# Nanobody variants against a peptidase M15A domain protein

The target was the Peptidase M15A C-terminal domain-containing protein.

Target sequence: MIMSEWKNFRDEELQCKCCGADNTSLEFRELMDIVQELREELGFPFRITSAYRCEDHPIEAKKDKHGQHTIAAIDINVWGDQAVRLIEAALEKGITGLGVNQKGPYHQRFIHLDMRDGPRVIWSY

Starting nanobody (VHH), numbered sequentially along the chain: EVQLLESGGGEVQPGGSLRLSCAASGFTVSRYYMSWYRQAPGKQREWVSTIAPDGTTKYAESVKGRFTISRDNAKNTLYLQMSSLRAEDTAVYYCATFIFYDKDNRGEEARYWGQGTLVTVKP

Structure prediction before any mutation:
């Protein structure tokens, strides 16, 4: 039985892969509350490919300015209709950062969600 | 293709020791972050330890001082030396790696798991 604040997500898939650290920020909690609602409303599983990255995470440690994964972001492996439905519902719930990777093999495709300050933005990878 | 095969699990008395092994293929263990996780009955899988490509190690607080992560690059194998074992260490232990690509304004990462090896510490 999985025991977490967000019933459809295991703790380990939300933790930093390099050190097992939890993201305890209010920003991450706000994001994950939205993500849990999205999961319930859309009715299909969210396979998480990335969530918290600590500042020592190899992807983040090389950057002059750390990305949103050090604050609050989540990458969900989805494509096709499911990706379109996720994007629509996420924007309706106030997601402000939306990254699109829909190229290549299906298992590599993902939608990035974050709650960054400022105007909404969409980008492609 | 990436494959991870754990071995070395078994039954042990409290205070005993075991060494777990994880034979890797399809990638070079020294190039990536290698980790051990464990899952006790009825609980979520939890992080135990990580060794970075540069050799830096980190441990969960619950195992510090009792467990040692290491690797043998010539054998492409990851190890977990467990000592002073306790009943709460009873779990299926999983070897894991993550592989990542660093690109502008985001990174891609993937997690691969072995099938696990059972460690039972008798009461």
């Amino acid at each position: 039985m999985i025991m977490s604040e967000w019933k459809n997500f295991r703790d380990e898939e939300l933790q930093c892969k390099c050190c097992g650290a939890d993201n305890t920020s209010l920003e991450f909690r706000e994001l994950m509350d939205i993500v849990q609602e999205l999961r319930e409303e859309l009715g299909f599983p969210f396979r998480i490919t990335s969530a918290y990255r600590c500042e020592d995470h190899p992807i983040e440690a090389k950057k002059d300015k750390h990305g949103q994964h050090t604050i609050a972001a989540i990458d969900i492996n989805v494509w096709g209709d499911q990706a379109v439905r996720l994007i629509e519902a996420a924007l309706e719930k106030g997601i402000t950062g939306l990254g699109v990777n829909q190229k290549g093999p299906y298992h590599q495709r993902f939608i990035h969600l974050d709650m960054r300050d400022g105007p909404r933005v969409i980008w492609s990878y | 293709e990436v494959q991870l095969l754990e071995s070395g699990g078994g039954e042990v008395q409290p205070g005993g020791s075991l060494r777990l092994s994880c034979a890797a293929s399809g990638f070079t263990v020294s190039r990536y972050y290698m980790s051990w996780y464990r899952q006790a009955p009825g609980k979520q899988r939890e992080w135990v330890s990580t060794i970075a490509p540069d050799g830096t190690t980190k441990y969960a607080e619950s195992v510090k001082g009792r467990f040692t992560i290491s690797r043998d690059n010539a054998k492409n194998t990851l190890y977990l030396q467990m000592s002073s074992l306790r009943a709460e260490d009873t779990a299926v232990y999983y070897c894991a790696t993550f592989i990542f690509y660093d690109k502008d304004n985001r990174g891609e990462e993937a997690r691969y798991w072995g099938q696990g090896t059972l460690v039972t510490v008798k009461p």

All structures and binding outcomes here were computed, and none was measured.

## E109R

Reversing the charge of CDR3 residue 109 with E109R had a strongly negative predicted effect against the starting design, which served as the first reference. Glu109 had formed salt bridges with target Lys17 and Arg53 and hydrogen bonds with target Ser50 and His57. The variant could not be placed reliably, probably because arginine brought positive charge into an already basic site.

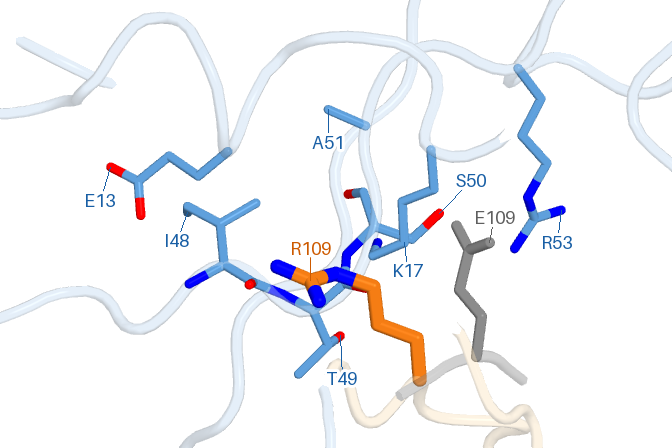
E109R laid onto the reference pose near target Lys17, Ser50 and Arg53, with the old side chain gray, the new one orange and target residues blue. These views use one predicted model apiece and draw its polar contacts as dashes; some don't hold up in repeat predictions, and the text doesn't count them.

## K58M

For K58M, in CDR2, the predicted effect was large and negative. Lys58 had rested against target Cys19 and paired with target Asp56. Methionine has a similar reach but no charge, so loss of the salt bridge may explain why no dependable complex emerged.

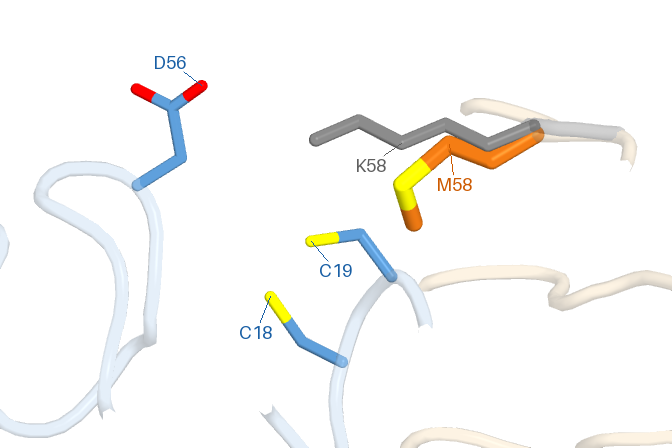
K58M superimposed on the reference pose, with target Cys18, Cys19 and Asp56.

## G107D

The CDR3 mutation G107D was about neutral in its predicted effect, and the reference stayed unchanged. Asp107 kept glycine's backbone hydrogen bond to target Arg53 and added a salt bridge with target Lys63. Meanwhile, binder Arg106 lost its contact with target Tyr125, which may have offset the gain.

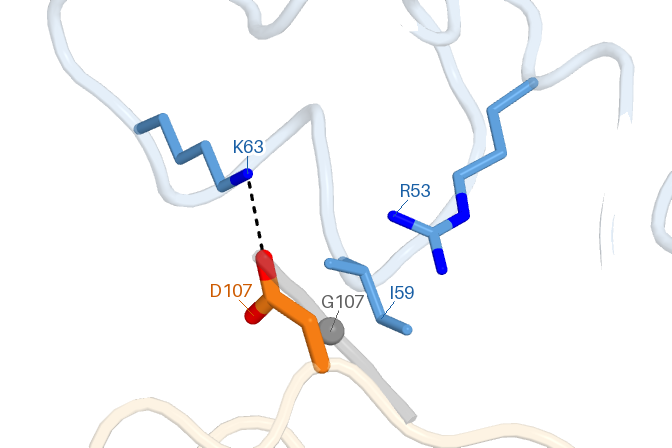
G107D beside target Arg53, Ile59 and Lys63.

## Y33S

Y33S shortened a CDR1 side chain, with a negative predicted effect. The Tyr33 ring had lain against target Cys18 and Pro58. Serine was probably too small and polar to cover that surface, although the variant's placement was too uncertain to show its contacts.

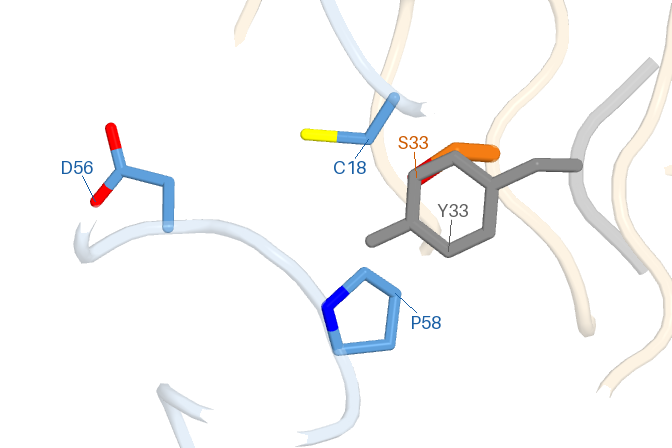
Y33S with target Cys18, Asp56 and Pro58.

## Y33R and T50V

Together, Y33R in CDR1 and T50V in CDR2 had a strongly negative predicted effect. Both original residues had touched target Cys18, and Thr50 had also hydrogen-bonded to its backbone. Valine lacks threonine's hydroxyl, while arginine replaced a ring with a flexible, charged chain. No reliable pose resulted, and either mutation could have been responsible.

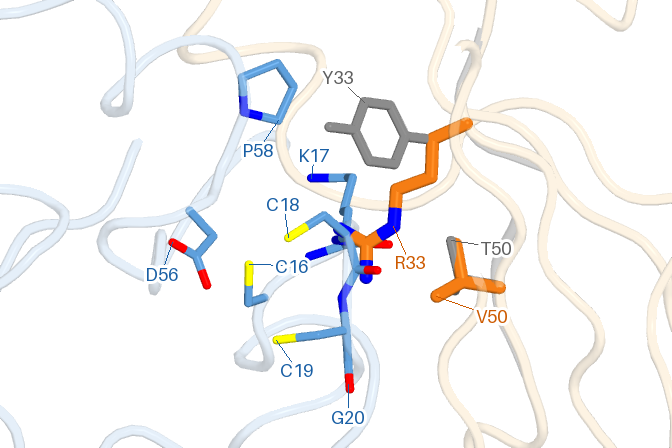
Y33R and T50V laid onto the reference pose around target Cys18, Cys19 and Pro58.

## F100P and E109D

This design combined F100P and E109D in CDR3, and the predicted effect was sharply negative. Phe100 had covered target Pro58 and Ile59, while Glu109 had reached target Lys17 and Arg53. Proline may have distorted the loop, or the shorter aspartate may have fallen short of its basic partners. The binding mode was uncertain, and neither mutation was tested alone.

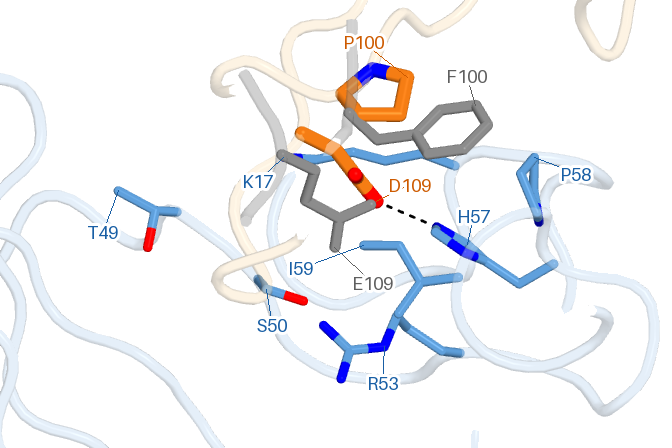
F100P and E109D with target Lys17, Arg53, Pro58 and Ile59.

## K58H

A large negative predicted effect followed K58H in CDR2. Lysine had formed a salt bridge with target Asp56, whereas the histidine design had no trustworthy placement. Histidine is shorter and mostly uncharged at neutral pH. Taken with K58M, this suggested that the position needed a positive charge on a long side chain.

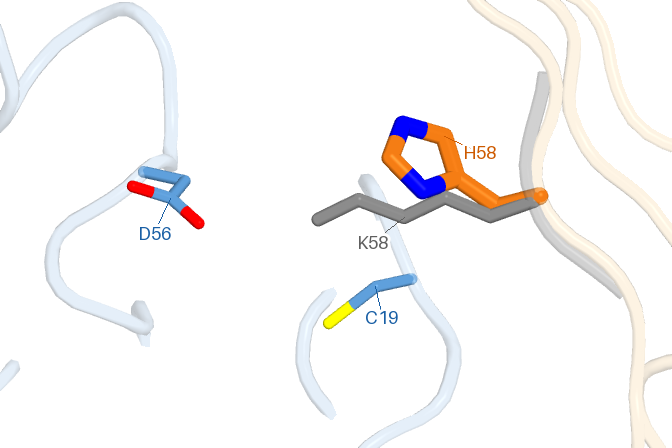
K58H overlaid on the reference pose beside target Cys19 and Asp56.

## F98Q

The predicted effect of F98Q, in CDR3, was strongly negative. Phe98 had nestled among target Lys17, Cys18, His57 and Pro58. A flexible, polar glutamine probably could not replace the ring's broad nonpolar face, and the modelled complex became unreliable.

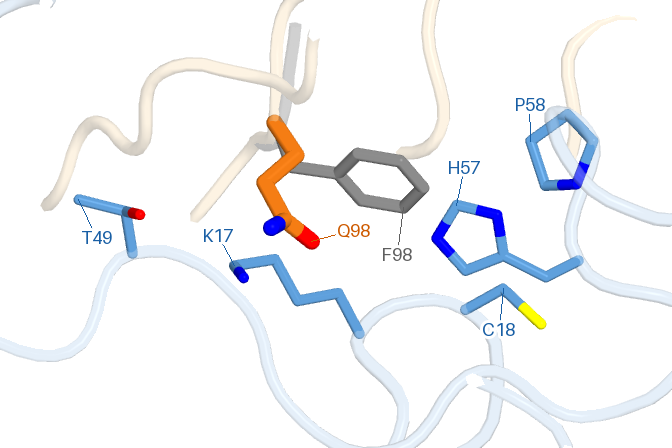
F98Q on the reference pose among target Lys17, Cys18, His57 and Pro58.

## S35D

S35D introduced an acid into CDR1, with a heavily negative predicted effect. Ser35 had only grazed target Lys17, so lost contacts did not explain the result, and the variant gave no clear pose. One possibility was that the site lacked the room or the water to accommodate a charged group.

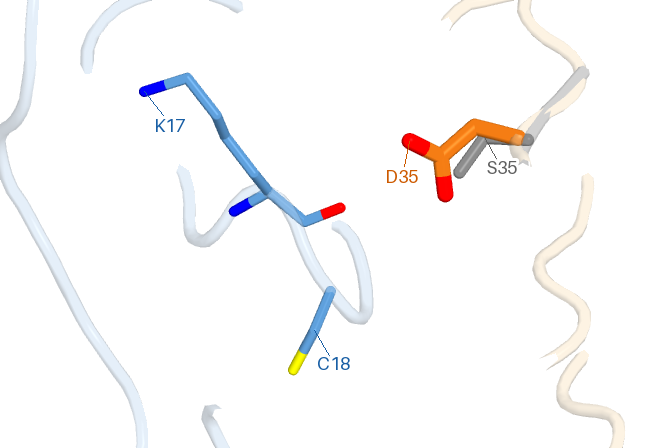
S35D superimposed on the reference pose near target Lys17 and Cys18.

## R111W

With R111W in CDR3, the predicted effect was large and negative. Arg111 had lain along target Lys17 and hydrogen-bonded to its backbone. The rigid, bulky tryptophan may have been unable to follow the same path, but its position could not be modelled with confidence.

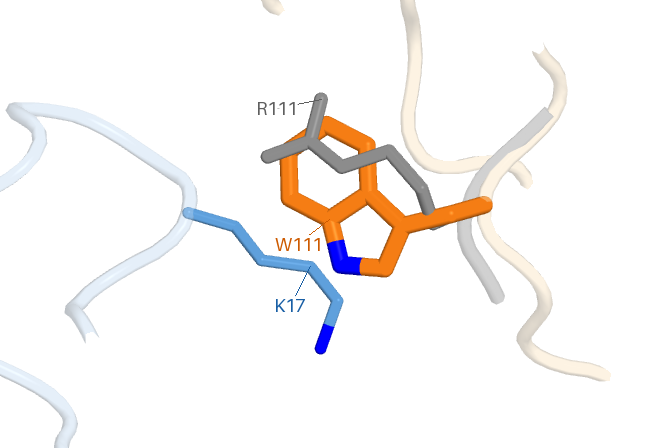
R111W laid onto the reference pose beside target Lys17.

## Y33W and S35K

Pairing Y33W with S35K in CDR1 produced a strongly negative predicted effect, leaving the starting design as the reference. Tyr33 had contacted target Cys18 and Pro58, with Ser35 just reaching target Lys17. Both replacements were larger, so crowding was plausible, as was a cost of placing charge at binder position 35. No convincing complex emerged, and the mutations' contributions could not be separated.

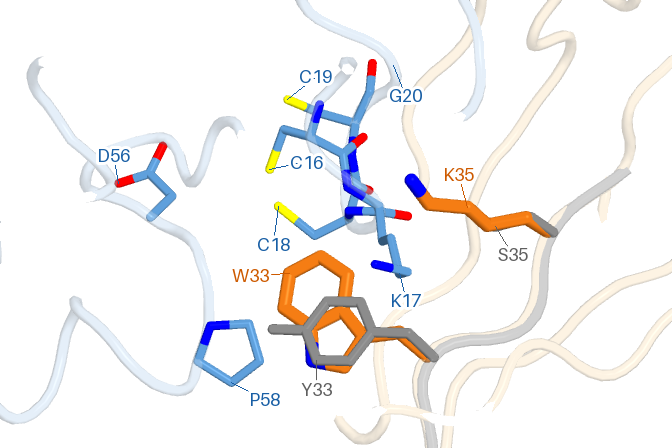
Y33W and S35K on the reference pose around target Lys17, Cys18 and Pro58.

## F100I

F100I, in CDR3, had a positive predicted effect, and this design became the reference. Ile100 sat against target Pro58 and Ile59, just as phenylalanine had. The unchanged partners did not explain the gain, although a compact, branched side chain may have fitted this nonpolar patch more comfortably.

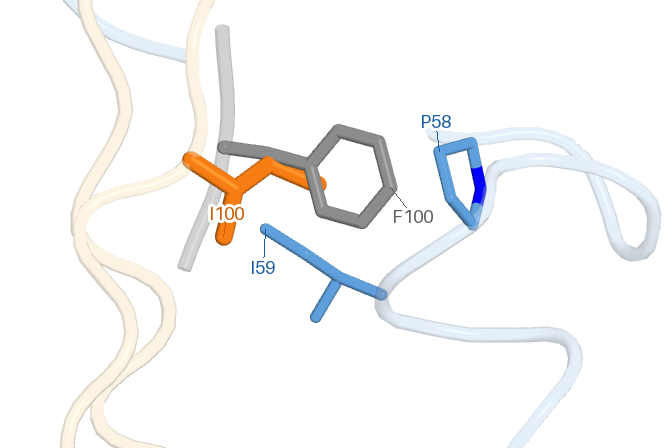
F100I against target Pro58 and Ile59.

## G107D on the F100I background

Added to the CDR3 that now carried Ile100, G107D had a strongly positive predicted effect and was carried forward. Asp107 retained the backbone hydrogen bond to target Arg53, gained contact with target Ile59 and formed a salt bridge with target Lys62. Binder framework residue Tyr37 also came against target Glu12.

The same mutation had been neutral alongside binder Phe100, when it paired with target Lys63 instead. Ile100 may have let the loop settle where the aspartate was more useful.

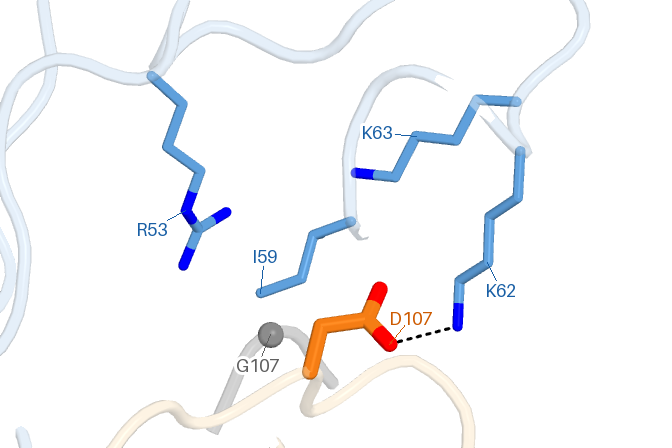
G107D with target Arg53, Ile59, Lys62 and Lys63.

## R106S and E108H

The predicted effect of the CDR3 pair R106S and E108H was positive, and both joined F100I and G107D in the reference. Arg106 had touched target Asn101 and Tyr125 while sitting near the like charge of target Lys103. Ser106 contacted target Phe110 and Tyr125, and binder Asp104 gained a salt bridge with that lysine.

Glu108 had hydrogen-bonded to target Asn101 and touched target Phe110, whereas His108 lay against target Thr49 and Gln108. Binder Glu109 lost its packing against target Ser50. Relief of charge repulsion was a plausible source of the gain, but neither mutation could be credited alone.

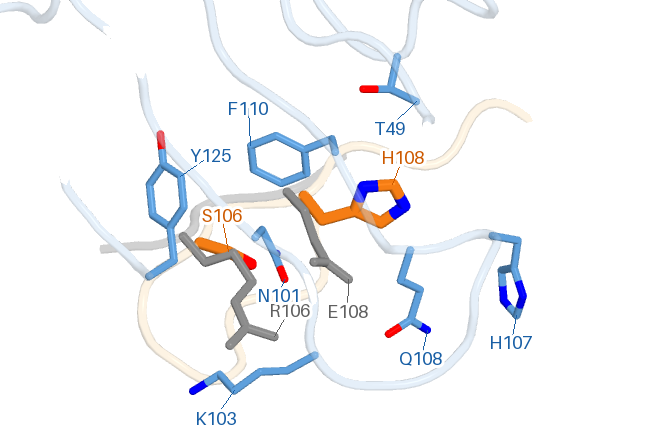
R106S and E108H among target Thr49, Asn101, Lys103, Gln108, Phe110 and Tyr125.

## Y33F and I100Y

Combining Y33F in CDR1 with I100Y in CDR3 had a strongly negative predicted effect, and neither was kept. Phe33 still met target Cys18 and Pro58, and Tyr100 still met target Pro58 and Ile59.

The differences lay elsewhere in CDR3. Binder Asp104 lost its salt bridge with target Lys103, Ser106 left target Phe110, and His108 moved from target Thr49 to Phe110. Binder Asp107 gained a salt bridge with target Lys63, and Glu109 regained packing against target Ser50. A ring at position 100 may have shifted the loop, but these mixed changes did not clearly explain so large a decline, and the missing hydroxyl at position 33 could also have mattered.

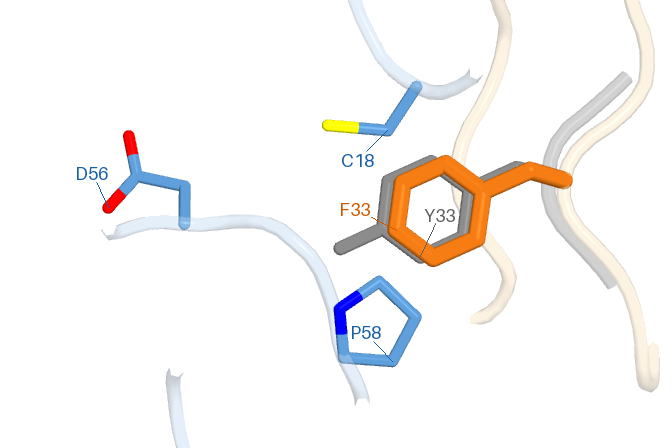
Y33F beside target Cys18, Asp56 and Pro58.

## The design carrying F100I, R106S, G107D and E108H

The best design overall had this sequence: EVQLLESGGGEVQPGGSLRLSCAASGFTVSRYYMSWYRQAPGKQREWVSTIAPDGTTKYAESVKGRFTISRDNAKNTLYLQMSSLRAEDTAVYYCATFIIYDKDNSDHEARYWGQGTLVTVKP

Its mutations together had a strongly positive predicted effect relative to the start, and its interface was modelled with confidence. In this final model, binder Asp107 touched target Ile59 without its earlier salt bridge or hydrogen bond, and binder Arg111 touched target Lys17 without a hydrogen bond. Those polar contacts were therefore less certain.

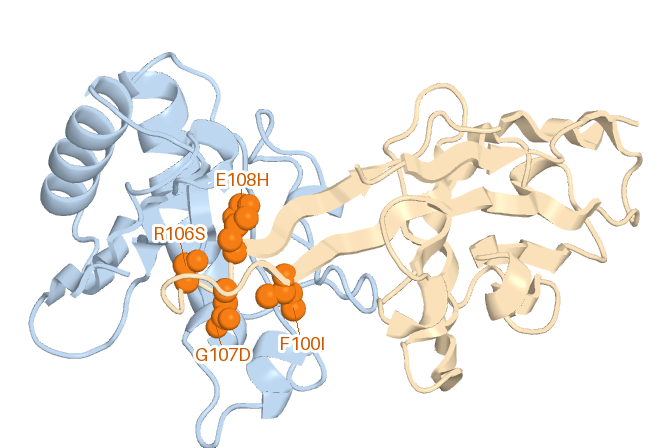
The whole final complex, with the target pale blue, the binder pale orange and side chains that differ from the start as orange spheres.

## What the predictions favored

The modelled interface centred on target Lys17, Cys18 and the stretch from Arg53 to Ile59. The predictions favored long, complementary charges there: binder Glu109 facing target Lys17 and Arg53, and binder Lys58 facing target Asp56. They also favored aromatic rings at binder Tyr33 and Phe98, a long, flexible Arg111 and a small, neutral Ser35. Binder Thr50 and framework residues Tyr37, Gln44, Trp47 and Trp113 added contacts, but none was varied alone.

The predicted gains came from CDR3. Isoleucine was preferred at position 100, and aspartate at 107 helped only once that isoleucine was present. Ser106 and His108 were favored as a pair, which removed a positive charge from beside target Lys103.

On the binder, the predictions argued against reversing the charge at 109, neutralizing 58, replacing the rings at 33 or 98 with smaller polar groups, charging 35 or putting tryptophan at 111. Proline and tyrosine at 100 also warranted caution, although each was tried only alongside another mutation.